# Antibody Recognition of a Streptomyces DUF1918 Protein

Target, a DUF1918 domain-containing protein from Streptomyces: MGGGAMKDGKPWVGDAVRDEVTGRKAIVTDVQHGSRYILRPHAGGGPTWVAEDPERLTVVPREQE

Starting antibody Fv: VH: QITLKESGPTLVKPTQTLTLTCSFSGFSLTNPDYGVGWIRQPPGKALEWLALITWKDVYAHTTSLKTRLTISKDTSKNQVVLTMTNMDPVDTATYYCARRNTSGDDGYLYLDIWGQGTTVTVSS VL: ELVLTQPPSVSAAPGQKVTISCSGSSSNIGYNGVSWYQQLPGTAPKLLIYDNNKRASGIPDRFSGSKSGTSATLGITGLQTGDEADYYCGTWDISLIGLVFGGGTELTVL

Modelled complex:
């Protein structure tokens, strides 16, 4: 039994991600209904934005910076 | 040398579907920093972004035209295709494809290399 | 109202300096990088500035960019007649979920 879709590459709250549309680095702050990802800028500060599809996000290592 | 070139019909009738192809060379959509975007410019008017697609097939469309636009790519052929349904005379414009780039130190997106554009007239 | 506002036209004499403004909001210029594009008559746009203030390859240093708050500025010094063009600012807008451009500024060198 492999992990569920959330384990197999879907982002989790607290993950560092790249938004593939914009190239921006972000932190996932919430996941709503399993598919709606609330993102904040990786550097902190500023408005949050939403990704409606986990495929838009790539989980990245937190050794950035 | 990096180039992009738009191809497709130059005249379409109202209600028809427009299909445009962007053929590019000098880069590959296997690179996570790169993508291709489509921008149009009606005669004498400002630039309007339409859509973009990235290396992972992640795409975005301008909200006002979302239901009319489809964007896809063929990485092995270095091509990106834009389809726009239900064409209307107000869609008469020059259509550009451009490379979307995020490789700068801050990772913001910009359009660094543009095709020469193709003019599409929508008329009976 | 336009998402990004630019003056419709600016003018200056050869050798002079001009600035072109681009006014936006916190959902675009405030948190995203600004790029500037030059469009010579009858040609495709060309990237001048990306990431607010970085010059694209081959762009001379008399072109500069800056950002303060929700506004961005393109500066051009040593104006030449070959600089007559339309100039556009562009950035991502997180509220509209899309790339937005200003309305363009026509530069006349007289």
């Amino acid at each position: 039994m492999g992990g569920g879709a959330m384990k197999d590459g879907k982002p989790w709250v607290g993950d560092a991600v790249r938004d593939e549309v914009t190239g921006r680095k972000a932190i996932v702050t919430d996941v709503q209904h399993g598919s709606r990802y609330i993102l904040r800028p990786h550097a902190g500060g500023g408005p949050t934005w939403v990704a409606e599809d986990p495929e838009r996000l790539t989980v990245v290592p937190r050794e950035q910076e | 040398q990096i180039t992009l070139k738009e191809s497709g019909p130059t005249l379409v009738k109202p209600t028809q579907t427009l299909t445009l192809t962007c053929s590019f060379s000098g880069f590959s959509l296997t690179n996570p920093d790169y993508g291709v975007g489509w921008i149009r410019q009606p005669p004498g008017k400002a630039l309007e972004w339409l859509a973009l697609i990235t290396w992972k097939d992640v795409y975005a469309h301008t909200t006002s035209l979302k239901t009319r636009l489809t964007i896809s790519k063929d990485t092995s052929k270095n091509q990106v295709v834009l389809t726009m349904t239900n064409m209307d005379p107000v869609d008469t414009a020059t259509y550009y494809c451009a490379r979307r780039n995020t490789s700068g130190d801050d990772g913001y997106l910009y359009l660094d290399i543009w095709g020469q554009g193709t003019t599409v007239t929508v008329s009976s | 109202e336009l998402v990004l506002t630019q003056p419709p036209s600016v003018s200056a004499a050869p050798g002079q300096k001009v600035t072109i403004s681009c006014s936006g909001s916190s959902s675009n210029i405030g948190y995203n990088g600004v790029s500037w594009y030059q469009q010579l008559p009858g040609t495709a746009p060309k990237l001048l500035i990306y990431d607010n203030n970085k010059r694209a390859s081959g762009i001379p240093d008399r072109f500069s960019g800056s950002k303060s708050g929700t506004s961005a500025t393109l500066g051009i010094t040593g104006l030449q007649t070959g600089d007559e063009a339309d100039y556009y600012c562009g950035t991502w807008d997180i509220s509209l979920i899309g790339l937005v451009f200003g309305g363009g500024t026509e530069l006349t060198v007289l």

The site comprised the target loop E20, V21 and T22, the flanking strand residues R18, G23 and R24, a patch around P47 and W49, and helical E55 and R56 with nearby T58. The heavy chain lay mainly against E20 to R24 and reached R56 and T58, while the light chain extended from V21, T22 and R24 to P47 and W49.

Antibody residues are labelled heavy or light and numbered sequentially along each chain, and unlabelled residues belong to the target. All structures and outcomes were computed rather than measured, and real binding may differ.

## 1. Heavy R100→I and heavy G107→Q

Swapping heavy R100→I and heavy G107→Q, both in CDR-H3, made the modelled interaction far weaker than in the starting design, which served as the reference. The arginine had hydrogen-bonded to the backbone of E20 and V21, which an isoleucine side chain cannot do. The glycine had grazed T22, G23 and R24, where glutamine may have been crowded. The design could not be placed reliably, so both explanations were inferences.

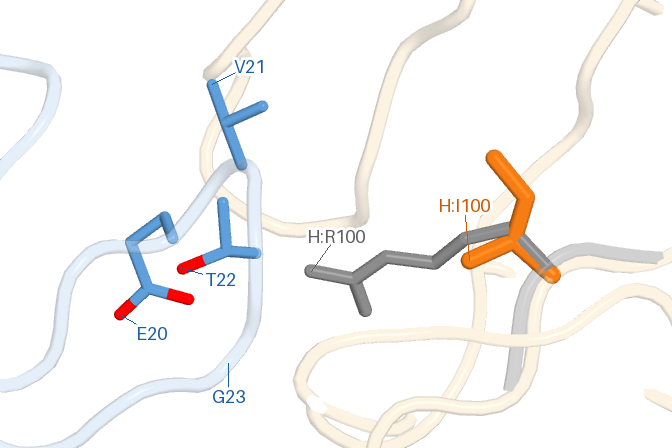
Heavy R100→I laid onto the reference pose, with the old side chain gray, the new one orange and target E20 to G23 blue. Dashes in these pictures mark polar contacts in a single prediction; the description keeps to bonds found in a majority of the models.

## 2. Heavy V58→T and heavy R100→Q

With heavy V58→T and heavy R100→Q, the modelled interaction again became much weaker. The CDR-H2 valine had rested against E20 and R56. Glutamine can donate hydrogen bonds, but may have lacked the reach and charge with which arginine engaged the target backbone. No dependable pose emerged, and the two effects could not be separated here.

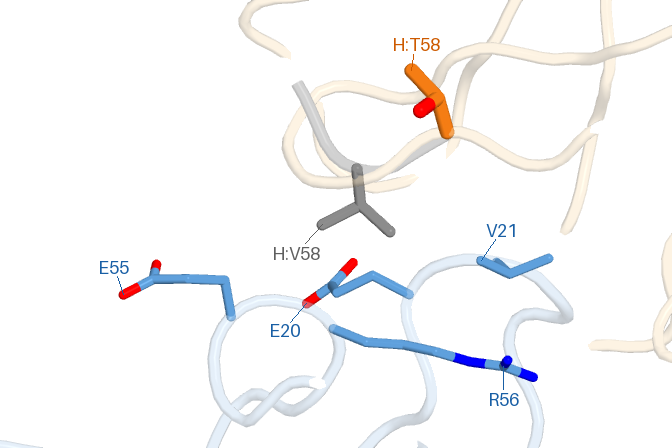
Heavy V58→T laid onto the reference pose, beside target E20, V21, E55 and R56.

## 3. Heavy K56→H and light Y31→H

The pair heavy K56→H and light Y31→H weakened the modelled interaction. The CDR-H2 lysine had hydrogen-bonded to T58, while the CDR-L1 tyrosine had lain against G46 and P47 and bonded to R24 through its own backbone. A shorter histidine might not have reached T58, but the pose was uncertain and either swap could have been responsible.

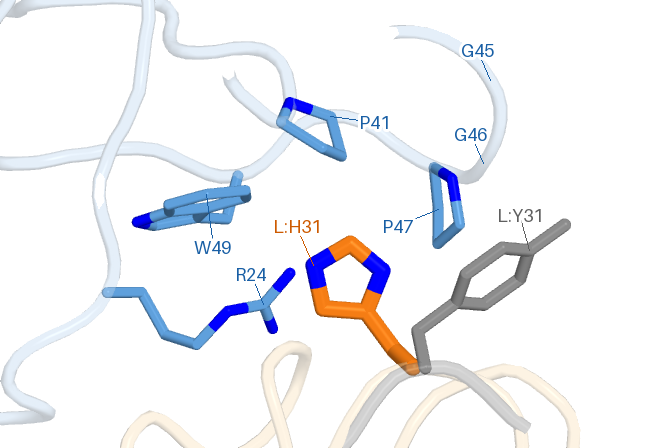
Light Y31→H laid onto the reference pose, near target R24, G46, P47 and W49.

## 4. Light I97→D

The modelled interaction grew stronger with light I97→D, and this design became the reference. In CDR-L3, isoleucine had only brushed R56, whereas aspartate formed a salt bridge with it. The gain belonged to this single swap, and probably came from giving the positively charged arginine a negative partner.

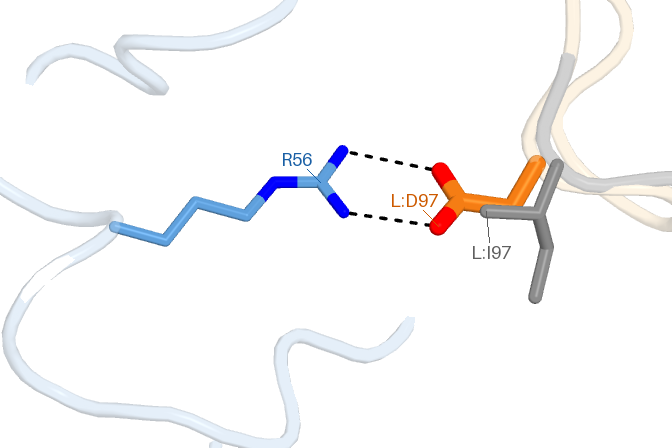
Light I97→D beside target R56.

## 5. Heavy L109→K and light Y31→R

Combining heavy L109→K with light Y31→R left the modelled interaction far weaker. In the reference, the CDR-H3 leucine packed against T22, and the tyrosine contacted R24, P41, P47 and W49. Two added positive charges near R24 may have caused repulsion or been costly to bury, although there was no trustworthy pose to confirm this.

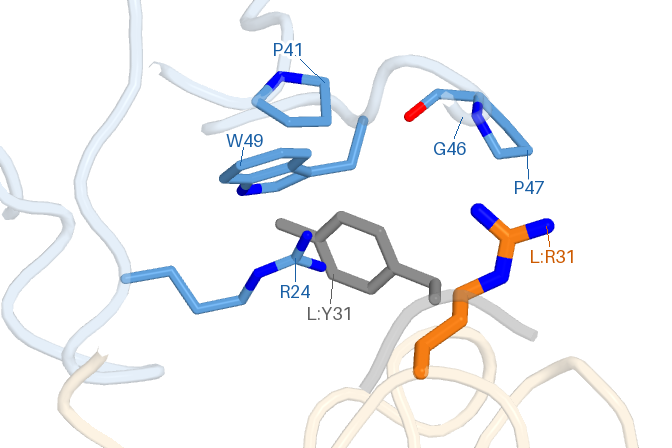
Light Y31→R with target R24, P41, G46, P47 and W49.

## 6. Heavy L109→Q and light D97→T

A weaker modelled interaction followed heavy L109→Q and light D97→T. Glutamine exchanged leucine's packing on T22 for a hydrogen bond to that residue's backbone, and heavy V58 replaced heavy A60 against V21. Threonine lost the salt bridge to R56 and merely skimmed V21. The missing charge pair was a plausible cause, though it was not isolated.

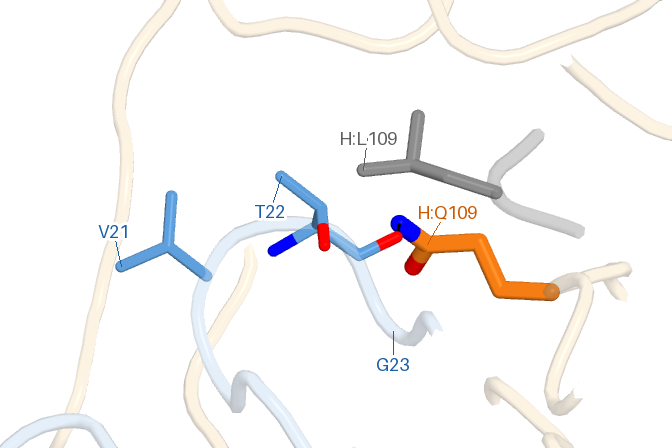
Heavy L109→Q beside target V21, T22 and G23.

## 7. Light S26→Y and light N32→G

Two CDR-L1 swaps, light S26→Y and light N32→G, strengthened the modelled interaction, and both passed into the reference. Serine had scarcely reached P47, but tyrosine lay against G46 and P47. Glycine and proline offer exposed surfaces that often suit an aromatic ring.

Light 32 touched R24 only lightly before and after, while neighbouring light Y31 gained a hydrogen bond to T22. The added packing, a more flexible loop, or both may have helped.

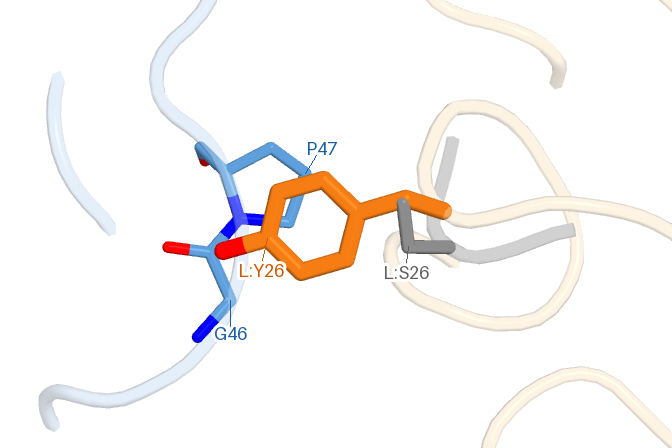
Light S26→Y beside target G46 and P47.

## 8. Heavy P32→Y

Heavy P32→Y left the modelled interaction essentially unchanged and was not kept. The CDR-H1 proline had made glancing contact with R18 and E20. Tyrosine settled against R18, but light Y31 lost its hydrogen bond to T22, so the extra surface brought no net benefit.

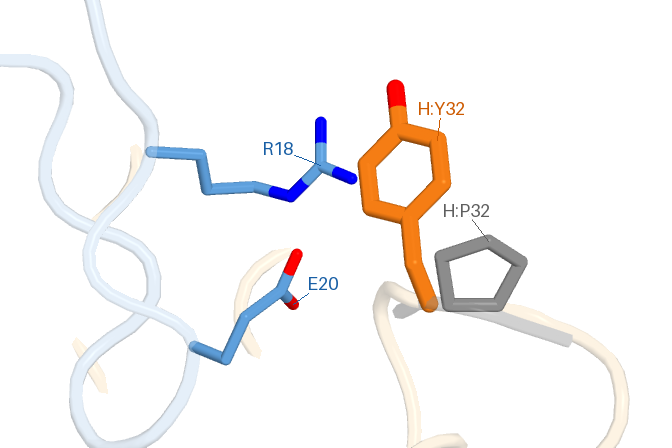
Heavy P32→Y beside target R18 and E20.

## 9. Light Y31→R and light I94→M

The modelled interaction weakened when light Y31→R was paired with light I94→M. Arginine still met P47, but lost the tyrosine's hydrogen bonds to T22 and R24 and its packing against R24 and W49. In CDR-L3, methionine kept isoleucine's contact with W49 and gave up P47, while light Y26 came away from G46. Thinner coverage of this patch may have explained the result, with neither swap singled out.

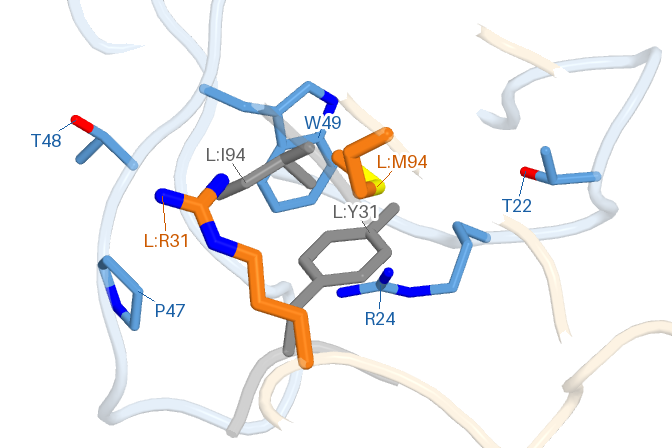
Light Y31→R and light I94→M with target T22, R24, P47, T48 and W49.

## 10. Light Y26→S and light D97→T

Light Y26→S together with light D97→T gave a weaker modelled interaction. Serine retained only a faint contact with P47, and threonine found no lasting partner in place of R56. A new backbone-to-backbone hydrogen bond between heavy L109 and T22 evidently did not compensate. As in design 6, the result fitted a role for the salt bridge, although ring packing was lost too.

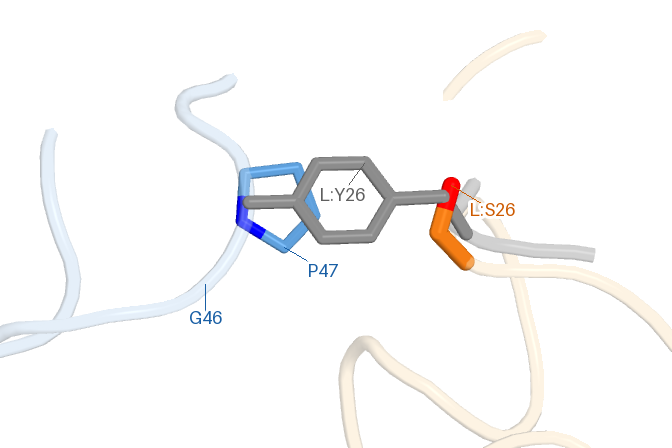
Light Y26→S beside target G46 and P47.

## 11. Heavy R100→L

On its own, heavy R100→L weakened the modelled interaction. The hydrogen bonds to the E20 and V21 backbone disappeared, and leucine made no consistent target contact. Elsewhere, heavy T54 met V21, heavy T102 met T22, heavy V58 left R56, and light Y31 traded a hydrogen bond to T22 for one to R24. In keeping with designs 1 and 2, this suggested that the target backbone was best served by a long, charged hydrogen-bond donor.

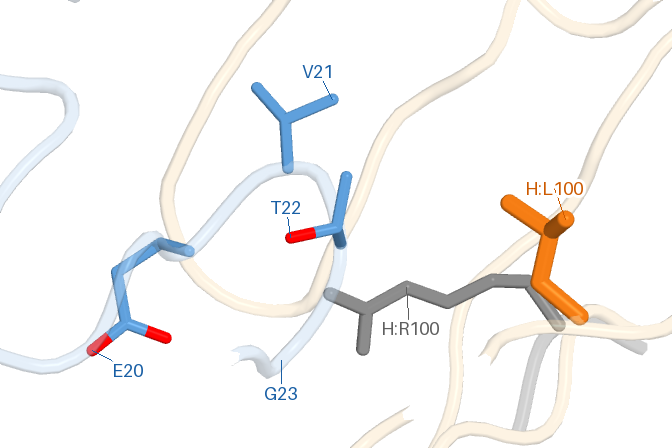
Heavy R100→L with target E20, V21, T22 and G23.

## 12. Heavy G107→T

After heavy G107→T, the modelled interaction was weaker. Both residues only grazed T22, G23 and R24, so local contacts did not explain the difference. However, light Y26 lost G46 and light Y31 lost its bond to T22. A branched side chain may have restricted a CDR-H3 shape that glycine allowed.

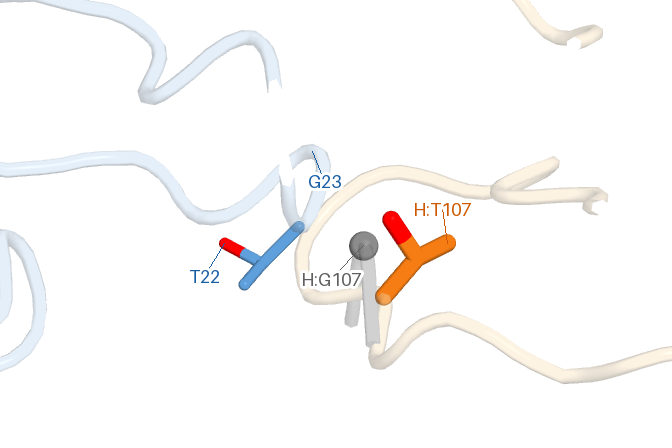
Heavy G107→T beside target T22 and G23.

## 13. Light Y26→F

The modelled interaction held steady with light Y26→F, and the reference kept its tyrosine. Phenylalanine, which lacks the hydroxyl, only brushed P47 instead of lying against G46 and P47. Close packing at this position therefore seemed to contribute little.

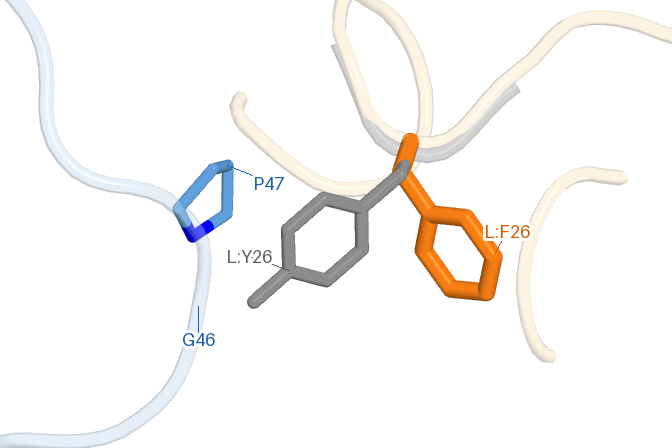
Light Y26→F beside target G46 and P47.

## 14. Heavy V58→T

Heavy V58→T alone made no appreciable difference to the modelled interaction, and valine was retained. The similarly shaped threonine stayed against E20 but lost contact with R56. This tolerance pointed to heavy R100→Q as the likelier cause of the large loss in design 2, although the reference had since changed.

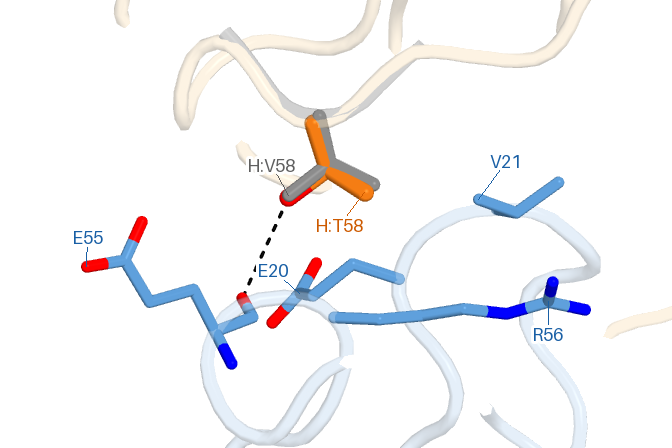
Heavy V58→T with target E20, V21, E55 and R56.

## 15. Heavy L52→V and light Y31→V

Introducing heavy L52→V and light Y31→V made the modelled interaction weaker. Heavy 52, in CDR-H2, remained at the fringe of V21. Valine at light 31 preserved the backbone bond to R24 and the contact with P47, but lost the bond to T22 and the packing against R24 and W49. Either swap could have carried the cost.

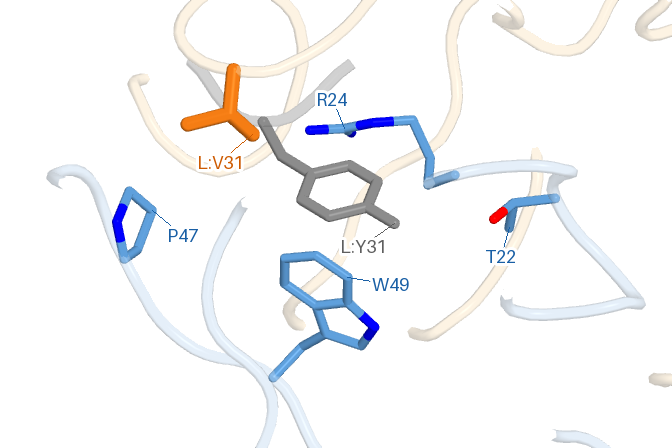
Light Y31→V with target T22, R24, P47 and W49.

## 16. Heavy Y59→T and light Y31→A

With heavy Y59→T and light Y31→A, the modelled interaction became stronger, and both swaps entered the reference. Heavy 59, in CDR-H2, hardly touched V21 in either form. Alanine kept the same backbone bond to R24 and contact with P47 as valine had, while light Y26 lost its packing against G46 and P47.

The contacts did not explain the gain. The result showed that the ring at light 31 was dispensable in this combination, but credited neither swap alone.

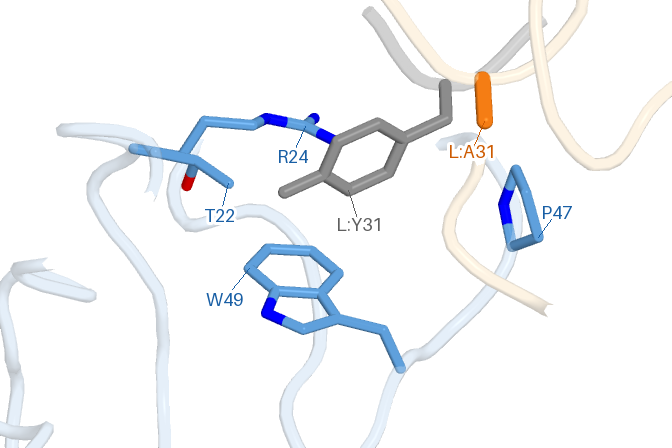
Light Y31→A with target T22, R24, P47 and W49.

## What the predictions favored

Design 16 was the best overall, with a far stronger modelled interaction than the start and a confidently predicted interface. It carried heavy Y59→T and the light-chain swaps S26→Y, Y31→A, N32→G and I97→D.

Final antibody Fv: VH: QITLKESGPTLVKPTQTLTLTCSFSGFSLTNPDYGVGWIRQPPGKALEWLALITWKDVTAHTTSLKTRLTISKDTSKNQVVLTMTNMDPVDTATYYCARRNTSGDDGYLYLDIWGQGTTVTVSS VL: ELVLTQPPSVSAAPGQKVTISCSGSYSNIGAGGVSWYQQLPGTAPKLLIYDNNKRASGIPDRFSGSKSGTSATLGITGLQTGDEADYYCGTWDISLDGLVFGGGTELTVL

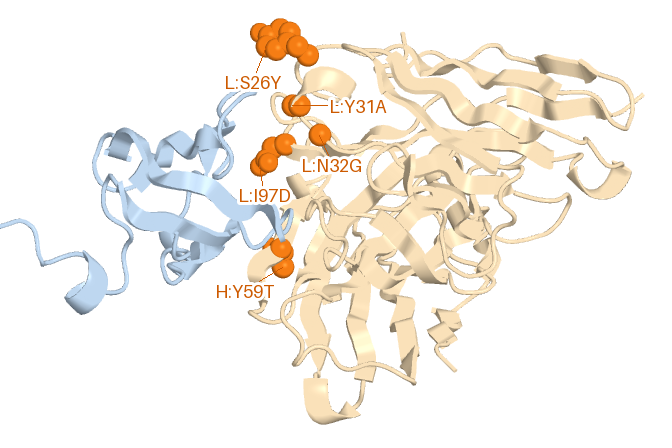
The final complex, with the target pale blue, the antibody pale orange and side chains that differ from the start as orange spheres.

The predictions favored two polar anchors, each supported by a single swap: arginine at heavy 100 for the E20 and V21 backbone, and aspartate at light 97 for R56. Around them, heavy W55 hydrogen-bonded to E20 and heavy K56 to T58. Nonpolar and aromatic side chains covered much of the remaining site, with heavy A60, heavy L109 and light W92 over V21 and T22, heavy Y108 against R24, and light I94 against P47 and W49. These supporting residues were not tested individually.

Glycine was preferred at heavy 107, whereas heavy 58 tolerated threonine and light 26 tolerated phenylalanine. At light 31, alanine sufficed to hold the backbone bond to R24 and meet P47, at least alongside heavy T59. The predictions argued against replacing either anchor or enlarging heavy 107 and, on the less certain evidence of paired swaps, against adding positive charge at light 31 or heavy 109.